Scientist: The target is a glycoside hydrolase family protein from Rhodobacterales.

Target sequence: MIQHILCAAFAVCTATAAPVQDRAPTWAQTAVHLVPLLEIEEGLPCNDDRCEAYLDRIASPPVPTICSGITEGVRMGDVRTRVECRADLRREAERYWRGFRNSLSETGYLALTVWVDTAFSSLTFNIGIGAASNSTAVRRLNAGDVRGACEALTWWTRAGSHQRILFPRRQREHAICIRGLP

Starting minibinder: RSYEDAFTDEEEDRKEDKKERKVYKILANIYLKIEKKFGPILTAEQKEELFEIYFEALNKVHKIF

Co-folded model of the target and the binder:
């Protein structure tokens, strides 16, 4: 599992290492790292090719969830294939990435690396566009304090009544966030 | 005027797990220092291996706590 997380985000990055643009990363560049990361972090609970909706009881109230943590429009009894789940994940990940990117000032936009973009898009996917947009992490990024932004990202550790359930996930995102910083 | 809204769950979560957070900060600083000093002479593959070593260390720390 740990090796797969690193290999998925890392190996695809190094094997297909696109030139880092002088400007902010494109969706195509960030998706290379973000989509595999989210599949690993959220899982893909399927029985062979049947991925059934399940109730995420960590959420308060519990929420119908399918595939790799998709909740929008999901009802218990829904079923998708693995191919459908992965397509849905890429589509949902782009939506949260765009929501995150829409929260950025010019300073925040210019401060992005592909790693910051990945880490913050992953946070946004997990906690929602509204919470991420109002976070100290995004505020710091928008002020150009990239290391401080990566640190504040780790403060989002609670889900429902579970105080630290997201802490390990935040530390993995932090490791990605700081990658290559000066 | 009340300022409780200025202290979000984010601020409360900031204060949790201080000892474990300190260890993660030490690891992050070590990684960044190594990458800053040696990164310019490393290949892309070697930088990947450096990050993998750092990432594995995170998981070992978590198991201790």
């Amino acid at each position: 599992m740990i090796q797969h997380i690193l290999c998925a985000a890392f190996a695809v990055c190094t094997a297909t290492a696109a030139p880092v643009q002088d400007r902010a990363p494109t969706w195509a560049q960030t998706a290379v790292h973000l989509v595999p990361l989210l599949e690993i972090e959220e899982g893909l609970p399927c029985n062979d090719d049947r991925c059934e909706a399940y109730l995420d009881r960590i959420a308060s109230p519990p929420v119908p969830t399918i595939c790799s943590g998709i909740t929008e429009g999901v009802r218990m009894g829904d079923v998708r294939t693995r191919v459908e789940c992965r397509a849905d994940l890429r589509r949902e990940a782009e939506r949260y990435w765009r929501g995150f990117r829409n929260s950025l000032s010019e300073t925040g936009y210019l401060a992005l690396t592909v790693w910051v973009d990945t880490a913050f898009s992953s946070l946004t996917f997990n906690i929602g566009i509204g919470a991420a947009s109002n976070s100290t992490a995004v505020r710091r990024l928008n002020a150009g304090d990239v290391r401080g932004a990566c640190e504040a990202l780790t403060w989002w550790t609670r889900a429902g009544s579970h105080q630290r359930i997201l802490f390990p996930r935040r530390q993995r995102e932090h490791a990605i966030c700081i990658r290559g910083l000066p | 005027r009340s300022y409780e809204d200025a202290f979000t769950d984010e601020e409360e979560d900031r204060k949790e797990d201080k000892k474990e957070r300190k260890v993660y900060k030490i690891l992050a600083n070590i990684y960044l220092k190594i990458e800053k000093k040696f990164g310019p002479i490393l290949t892309a593959e070697q930088k990947e291996e450096l990050f993998e070593i750092y990432f594995e260390a995170l998981n070992k720390v978590h198991k201790i706590f």

Colleague: Every structure and effect on binding here is a computed prediction, not a measurement.

Scientist: The first step is E10L/D13I, in a binder loop. E10 hydrogen-bonds to target T136 and W156, while D13 forms a salt bridge with target R158. Is the variant predicted to bind more tightly or more loosely than the start?

Colleague: Far more loosely, with no reliable pose, so the start remains the running best. Hydrophobic side chains cannot make those polar bonds, which may explain the loss.

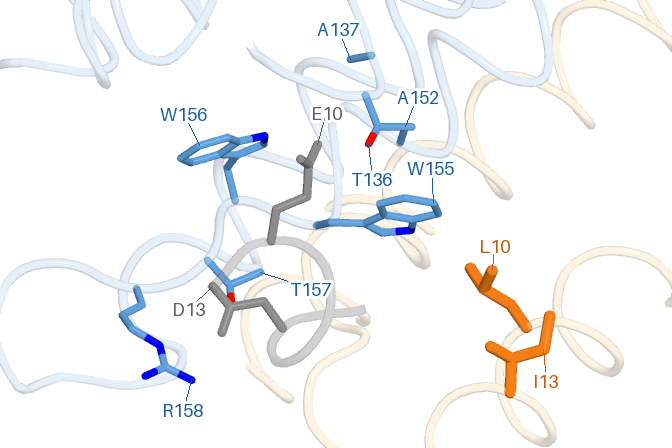
E10L/D13I is laid onto the earlier pose, with old side chains gray, new ones orange and target residues, including T136, W156 and R158, blue. Each close-up shows one of several predicted models, with close polar atoms joined by dashes; some don't hold up in repeat predictions, and the text doesn't count them.

Scientist: Say we engineer in E10A/L32F, trimming E10 and enlarging L32, which lies against target R147 and I178. Gain, loss or no real change?

Colleague: A large predicted loss, with no dependable placement. Losing E10's hydrogen bonds may matter again, but the bulkier F32 could also contribute.

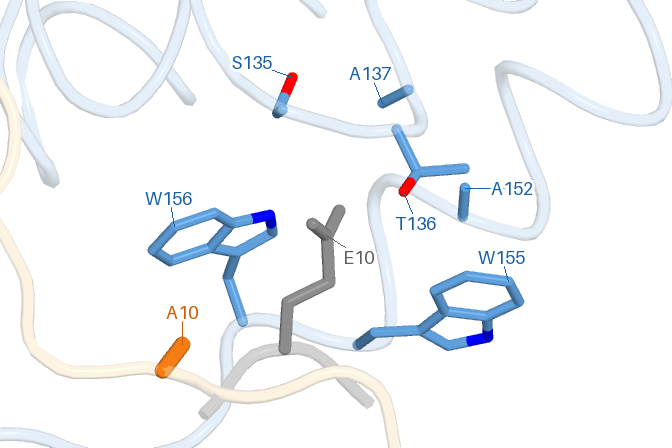
E10A is overlaid on the earlier pose near target T136, W155 and W156.

Scientist: In Y24F/E52A, Y24 rests against target F167 and Q171, while E52 has no lasting contact. What happens to predicted affinity?

Colleague: It holds about steady, and the mutations are not kept. F24 touches the same residues, suggesting that the ring can do the job without its hydroxyl.

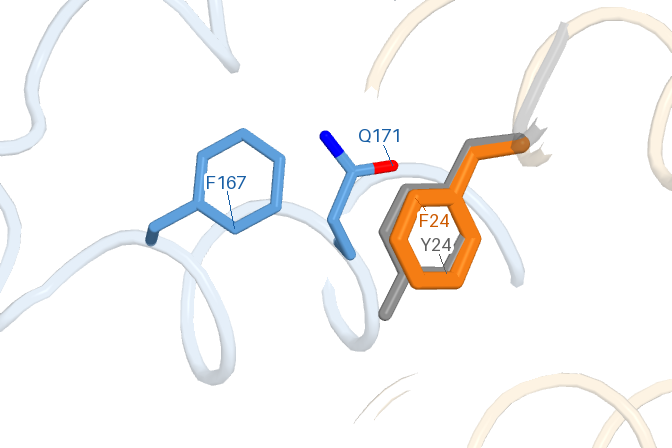
Y24F is shown beside target F167 and Q171.

Scientist: Next is Y31F/E48T. Y31, in the first helix, grazes target I178, R179 and G180, and E48, in the second, forms a salt bridge with R179. Tighter or looser than the running best?

Colleague: Looser, by prediction. F31 settles against target I178 and R179, and T48 hydrogen-bonds to R179. Giving up the charge pair may cost more than the new packing returns.

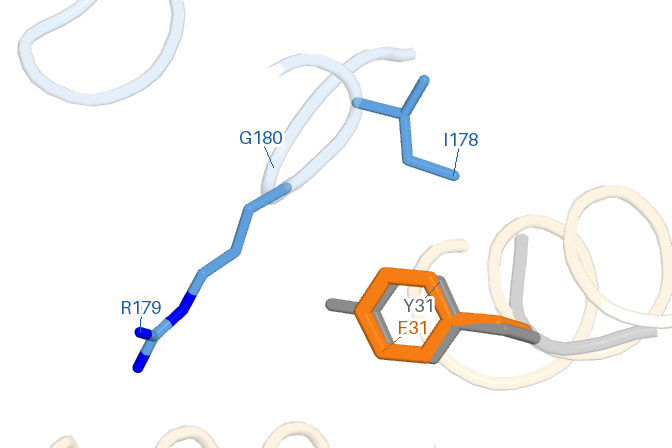
Y31F appears with target I178, R179 and G180.

Scientist: Suppose we make E48L/F51L. E48 pairs with target R179, and F51 sits against target A175, I176 and R179. Gain, loss or no real change?

Colleague: A large loss is expected, and the pose is uncertain. The salt bridge and the aromatic ring go together, so either could be responsible.

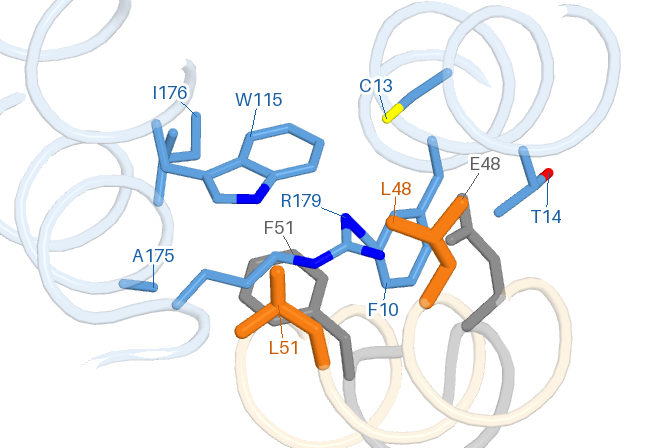
E48L/F51L is laid onto the earlier pose by target A175, I176 and R179.

Scientist: F51A/E56D removes that same ring and shortens E56, which has no stable target partner. How does predicted affinity respond?

Colleague: It falls sharply, leaving no trustworthy pose. Binder E48 is intact this time, so the likelier cause is that alanine cannot fill the space F51 occupies.

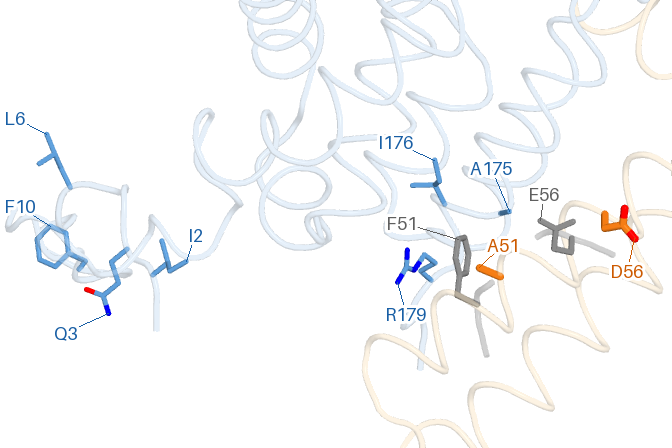
F51A/E56D is shown with target A175, I176 and R179.

Scientist: In E16K/L58F, E16 only brushes target Q163, and L58 lightly touches target Q171 and A175. Is this a tighter or a looser binder?

Colleague: Much looser in the prediction, with no clear placement. A ring may be too bulky at position 58, though the charge reversal at 16 cannot be excluded.

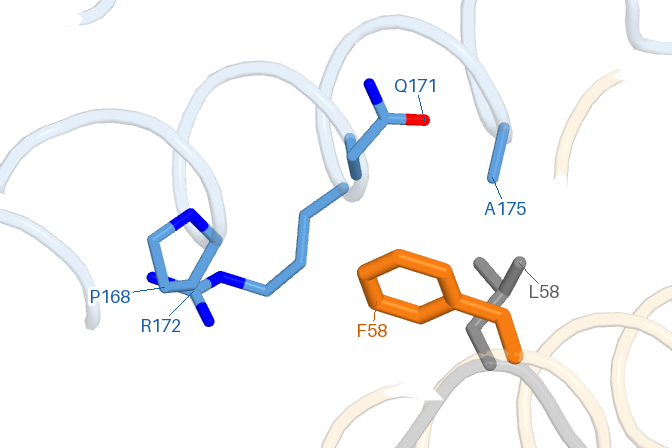
L58F appears among target P168, Q171, R172 and A175.

Scientist: Say we introduce D13M/R14G. Both old residues touch target W155, and D13 also bonds to target R158 and the T157 backbone. Gain, loss or no real change?

Colleague: No real change is predicted, so the running best stays. Neither new residue keeps a steady contact, but binder R1 gains a salt bridge to target E42, and binder Y31 a hydrogen bond to target G180. The old contacts may be dispensable, or these gains may offset them.

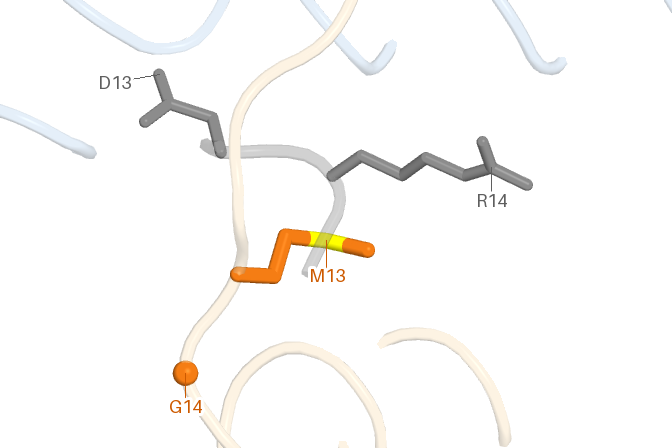
D13M/R14G is shown with the old binder laid onto the new pose.

Scientist: E16N/R21H changes E16, near target Q163, and R21, which hydrogen-bonds to target T154 and leans on F167. Describe the change in predicted affinity.

Colleague: It falls. Both new residues reach target R164, and H21 still touches F167, but the bonds to T154 disappear and binder D13 leaves target R158. Histidine is probably too short to stand in for arginine.

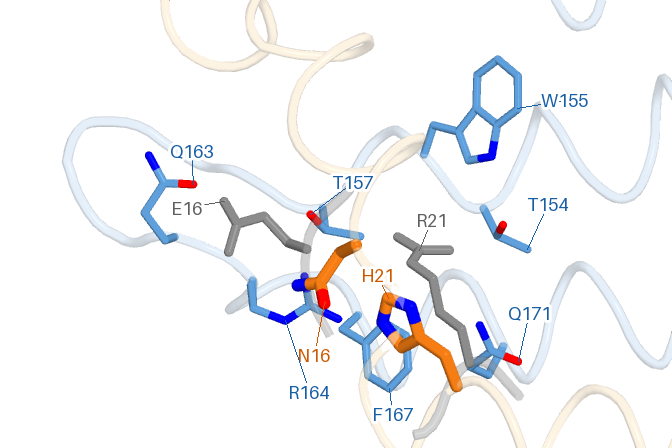
E16N/R21H is drawn with target T154, R164 and F167.

Scientist: E10L/Y31A replaces the glutamate bonded to target T136 and W156, and the tyrosine skimming target I178 to G180. Tighter or looser?

Colleague: Far looser, as computed, with no reliable pose. That fits a role for E10 in holding the starting loop, although removing the Y31 ring may also hurt.

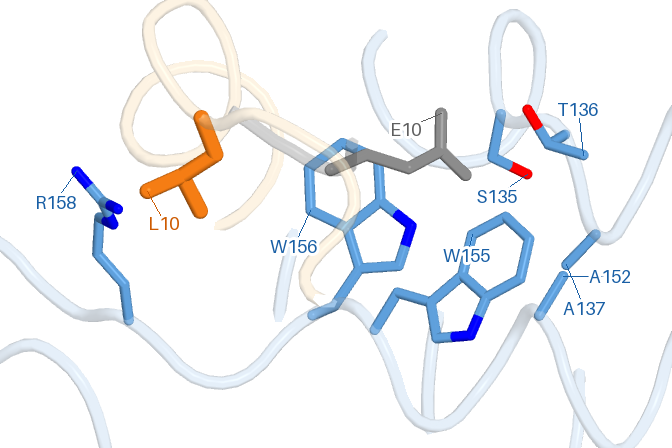
E10L is overlaid on the earlier pose near target T136, W155 and W156.

Scientist: Suppose we build Y24R/F51M. Y24 lies against target F167 and Q171, and F51 against target A175, I176 and R179. Does binding gain, lose or stay level?

Colleague: It is predicted to lose heavily, and no convincing pose emerges. Each helix trades a ring for a flexible chain, which plausibly covers the target surface less well.

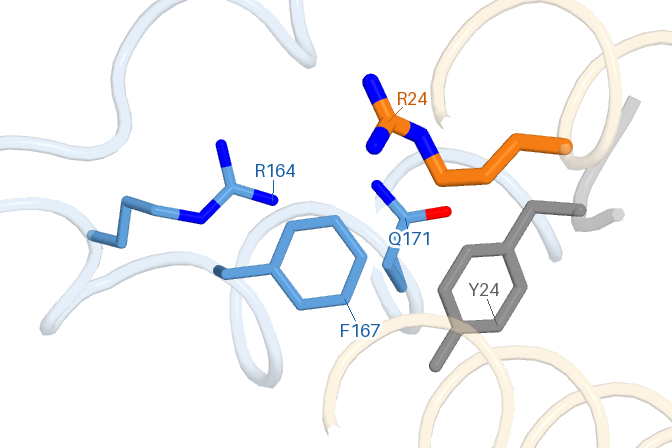
Y24R appears beside target R164, F167 and Q171.

Scientist: E10Y/N59F puts rings in place of E10, bonded to target T136 and W156, and N59, which just reaches target R172. Where does predicted affinity go?

Colleague: Down. F59 rests against target R172, but Y10 only skims target W155, and binder D13 loses its bonds to target T157 and R158. The added helix packing apparently cannot make up for the loosened loop.

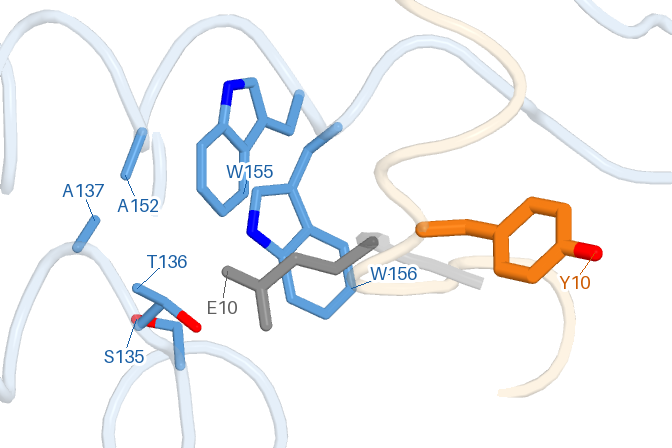
E10Y is shown near target T136, W155 and W156.

Scientist: E10D/F51Y shortens that same glutamate and adds a hydroxyl to the ring facing target A175, I176 and R179. Tighter or looser than the running best?

Colleague: Neither; predicted affinity is about equal, and the pair is not kept. The pose shifts, with D10 hardly touching target W155 and Y51 hydrogen-bonding to the backbone of target A175 and I176. Those bonds may offset the lost loop contacts, and an aromatic ring seems to suit position 51.

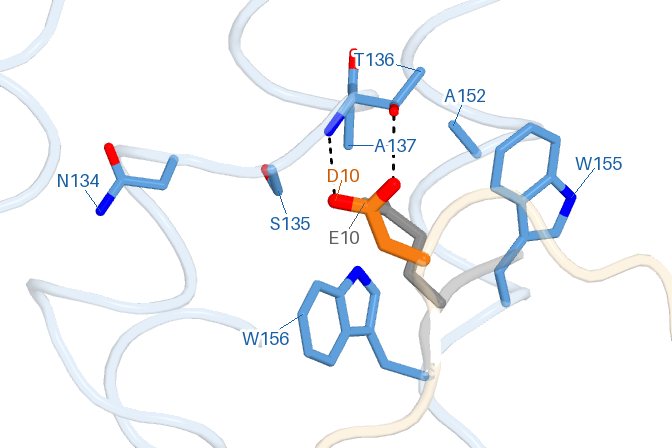
E10D is drawn with target T136, W155 and W156.

Scientist: Say we make A44V/L58F. A44 has no regular contact, and L58 grazes target Q171 and A175. Gain, loss or no real change?

Colleague: A large computed loss. V44 still has no partner, F58 presses on target A175, and binder D13 slips off target W155. These contacts don't explain so large a drop, but L58F recurring in a poor variant casts suspicion on its bulk.

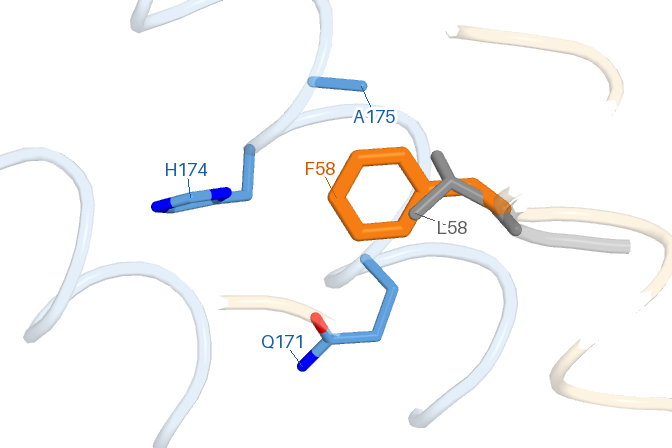
L58F appears with target Q171, H174 and A175.

Scientist: In R14A/Y54E, R14 touches target W155, and Y54 covers target A175 and I178. How does predicted affinity change?

Colleague: It drops steeply, with no dependable pose. Since the variant carrying R14G holds level, Y54E is the likelier cause, as it puts a charge against nonpolar side chains.

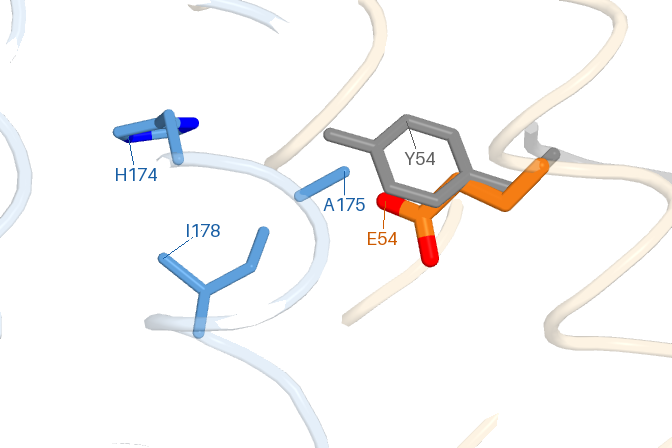
Y54E is laid onto the earlier pose beside target H174, A175 and I178.

Scientist: R1M/D9Q changes the binder's N-terminal loop, where neither old residue has a steady hold on the target. Tighter or looser?

Colleague: Tighter, by prediction, and it becomes the running best. In a shifted pose, M1 lies against target A131 and W156, its backbone bonding to N134, while Q9 meets target W156 and R158. Binder Y3 and A6 also gain contacts. Removing the charges may help the loop lie along the target, though neither mutation can be credited alone.

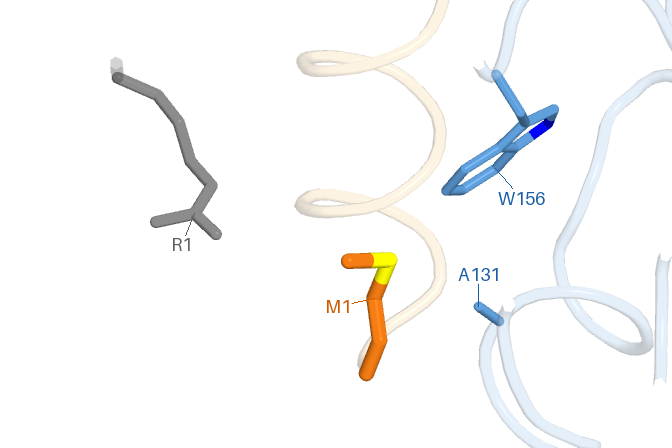
R1M is shown near target A131 and W156, with the old binder laid onto the new pose.

Scientist: On top of that, say we add E10I/L58V. E10 still bonds to target T136 and W156, and L58 brushes target Q171 and A175. Gain, loss or no real change?

Colleague: A predicted gain, so both are carried forward. I10 rests on target R158 and V58 on target Q171. The pose shifts again: binder M1 leaves its previous site to make backbone hydrogen bonds with target E42 and N126, and binder Y3 also bonds to N126. In this design binder E11 bonds to target T136, which may be why E10 can now be spared.

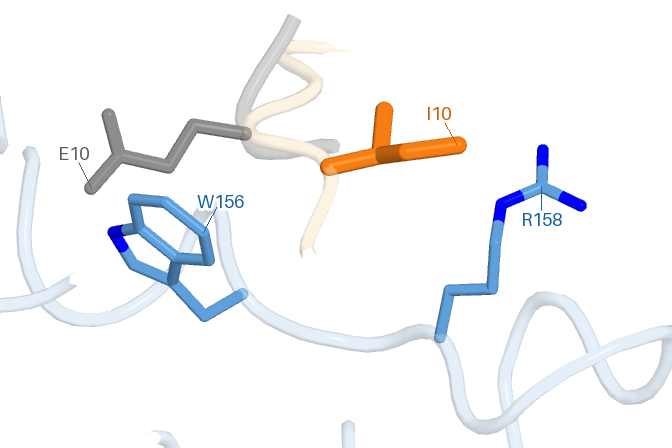
E10I is shown by target W156 and R158, with the old binder laid onto the new pose.

Scientist: D17F/E20P replaces acids in the first helix that each form a salt bridge with target R164 and touch F167. What does predicted affinity do?

Colleague: It falls. Both new residues touch target F167, and F17 also meets R164, but the salt bridges vanish. The pose moves, and binder M1 and Y3 lose their backbone bonds. Lost charge pairing is a likely cause, and proline may also disturb the helix.

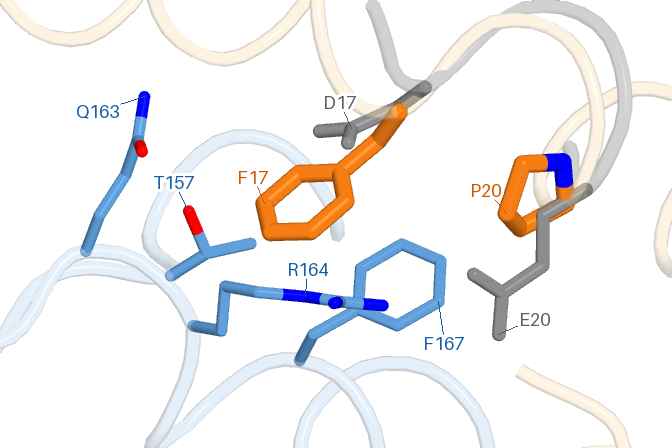
D17F/E20P appears with target R164 and F167.

Scientist: Which design comes out best overall?

Colleague: The one carrying R1M/D9Q/E10I/L58V, which has a confidently modelled interface and is predicted to bind more tightly than the start.

Its sequence: MSYEDAFTQIEEDRKEDKKERKVYKILANIYLKIEKKFGPILTAEQKEELFEIYFEAVNKVHKIF

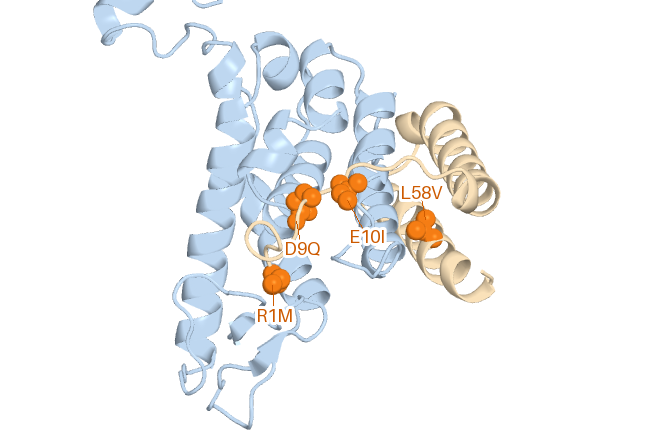
The final complex shows the target in pale blue and the binder in pale orange, with side chains changed from the start as orange spheres.

Scientist: So what does this target want from a binder?

Colleague: The predictions favor aromatic side chains at binder positions 24, 51 and 54, covering the target's helical stretch from F167 to R179. They also favor acids at 17 and 20 for target R164, arginine at 21 for target T154, and probably glutamate at 48. Position 58 seems to suit a modest aliphatic residue such as valine or leucine.

In the binder's loop, they favor uncharged M1, Q9 and I10, with a glutamate still able to reach target T136. They argue against losing that contact without compensation, and against a nonaromatic residue at 51, a charge at 24 or 54, phenylalanine at 58 and proline at 20. Because the mutations all come in pairs, each single-position preference remains an inference.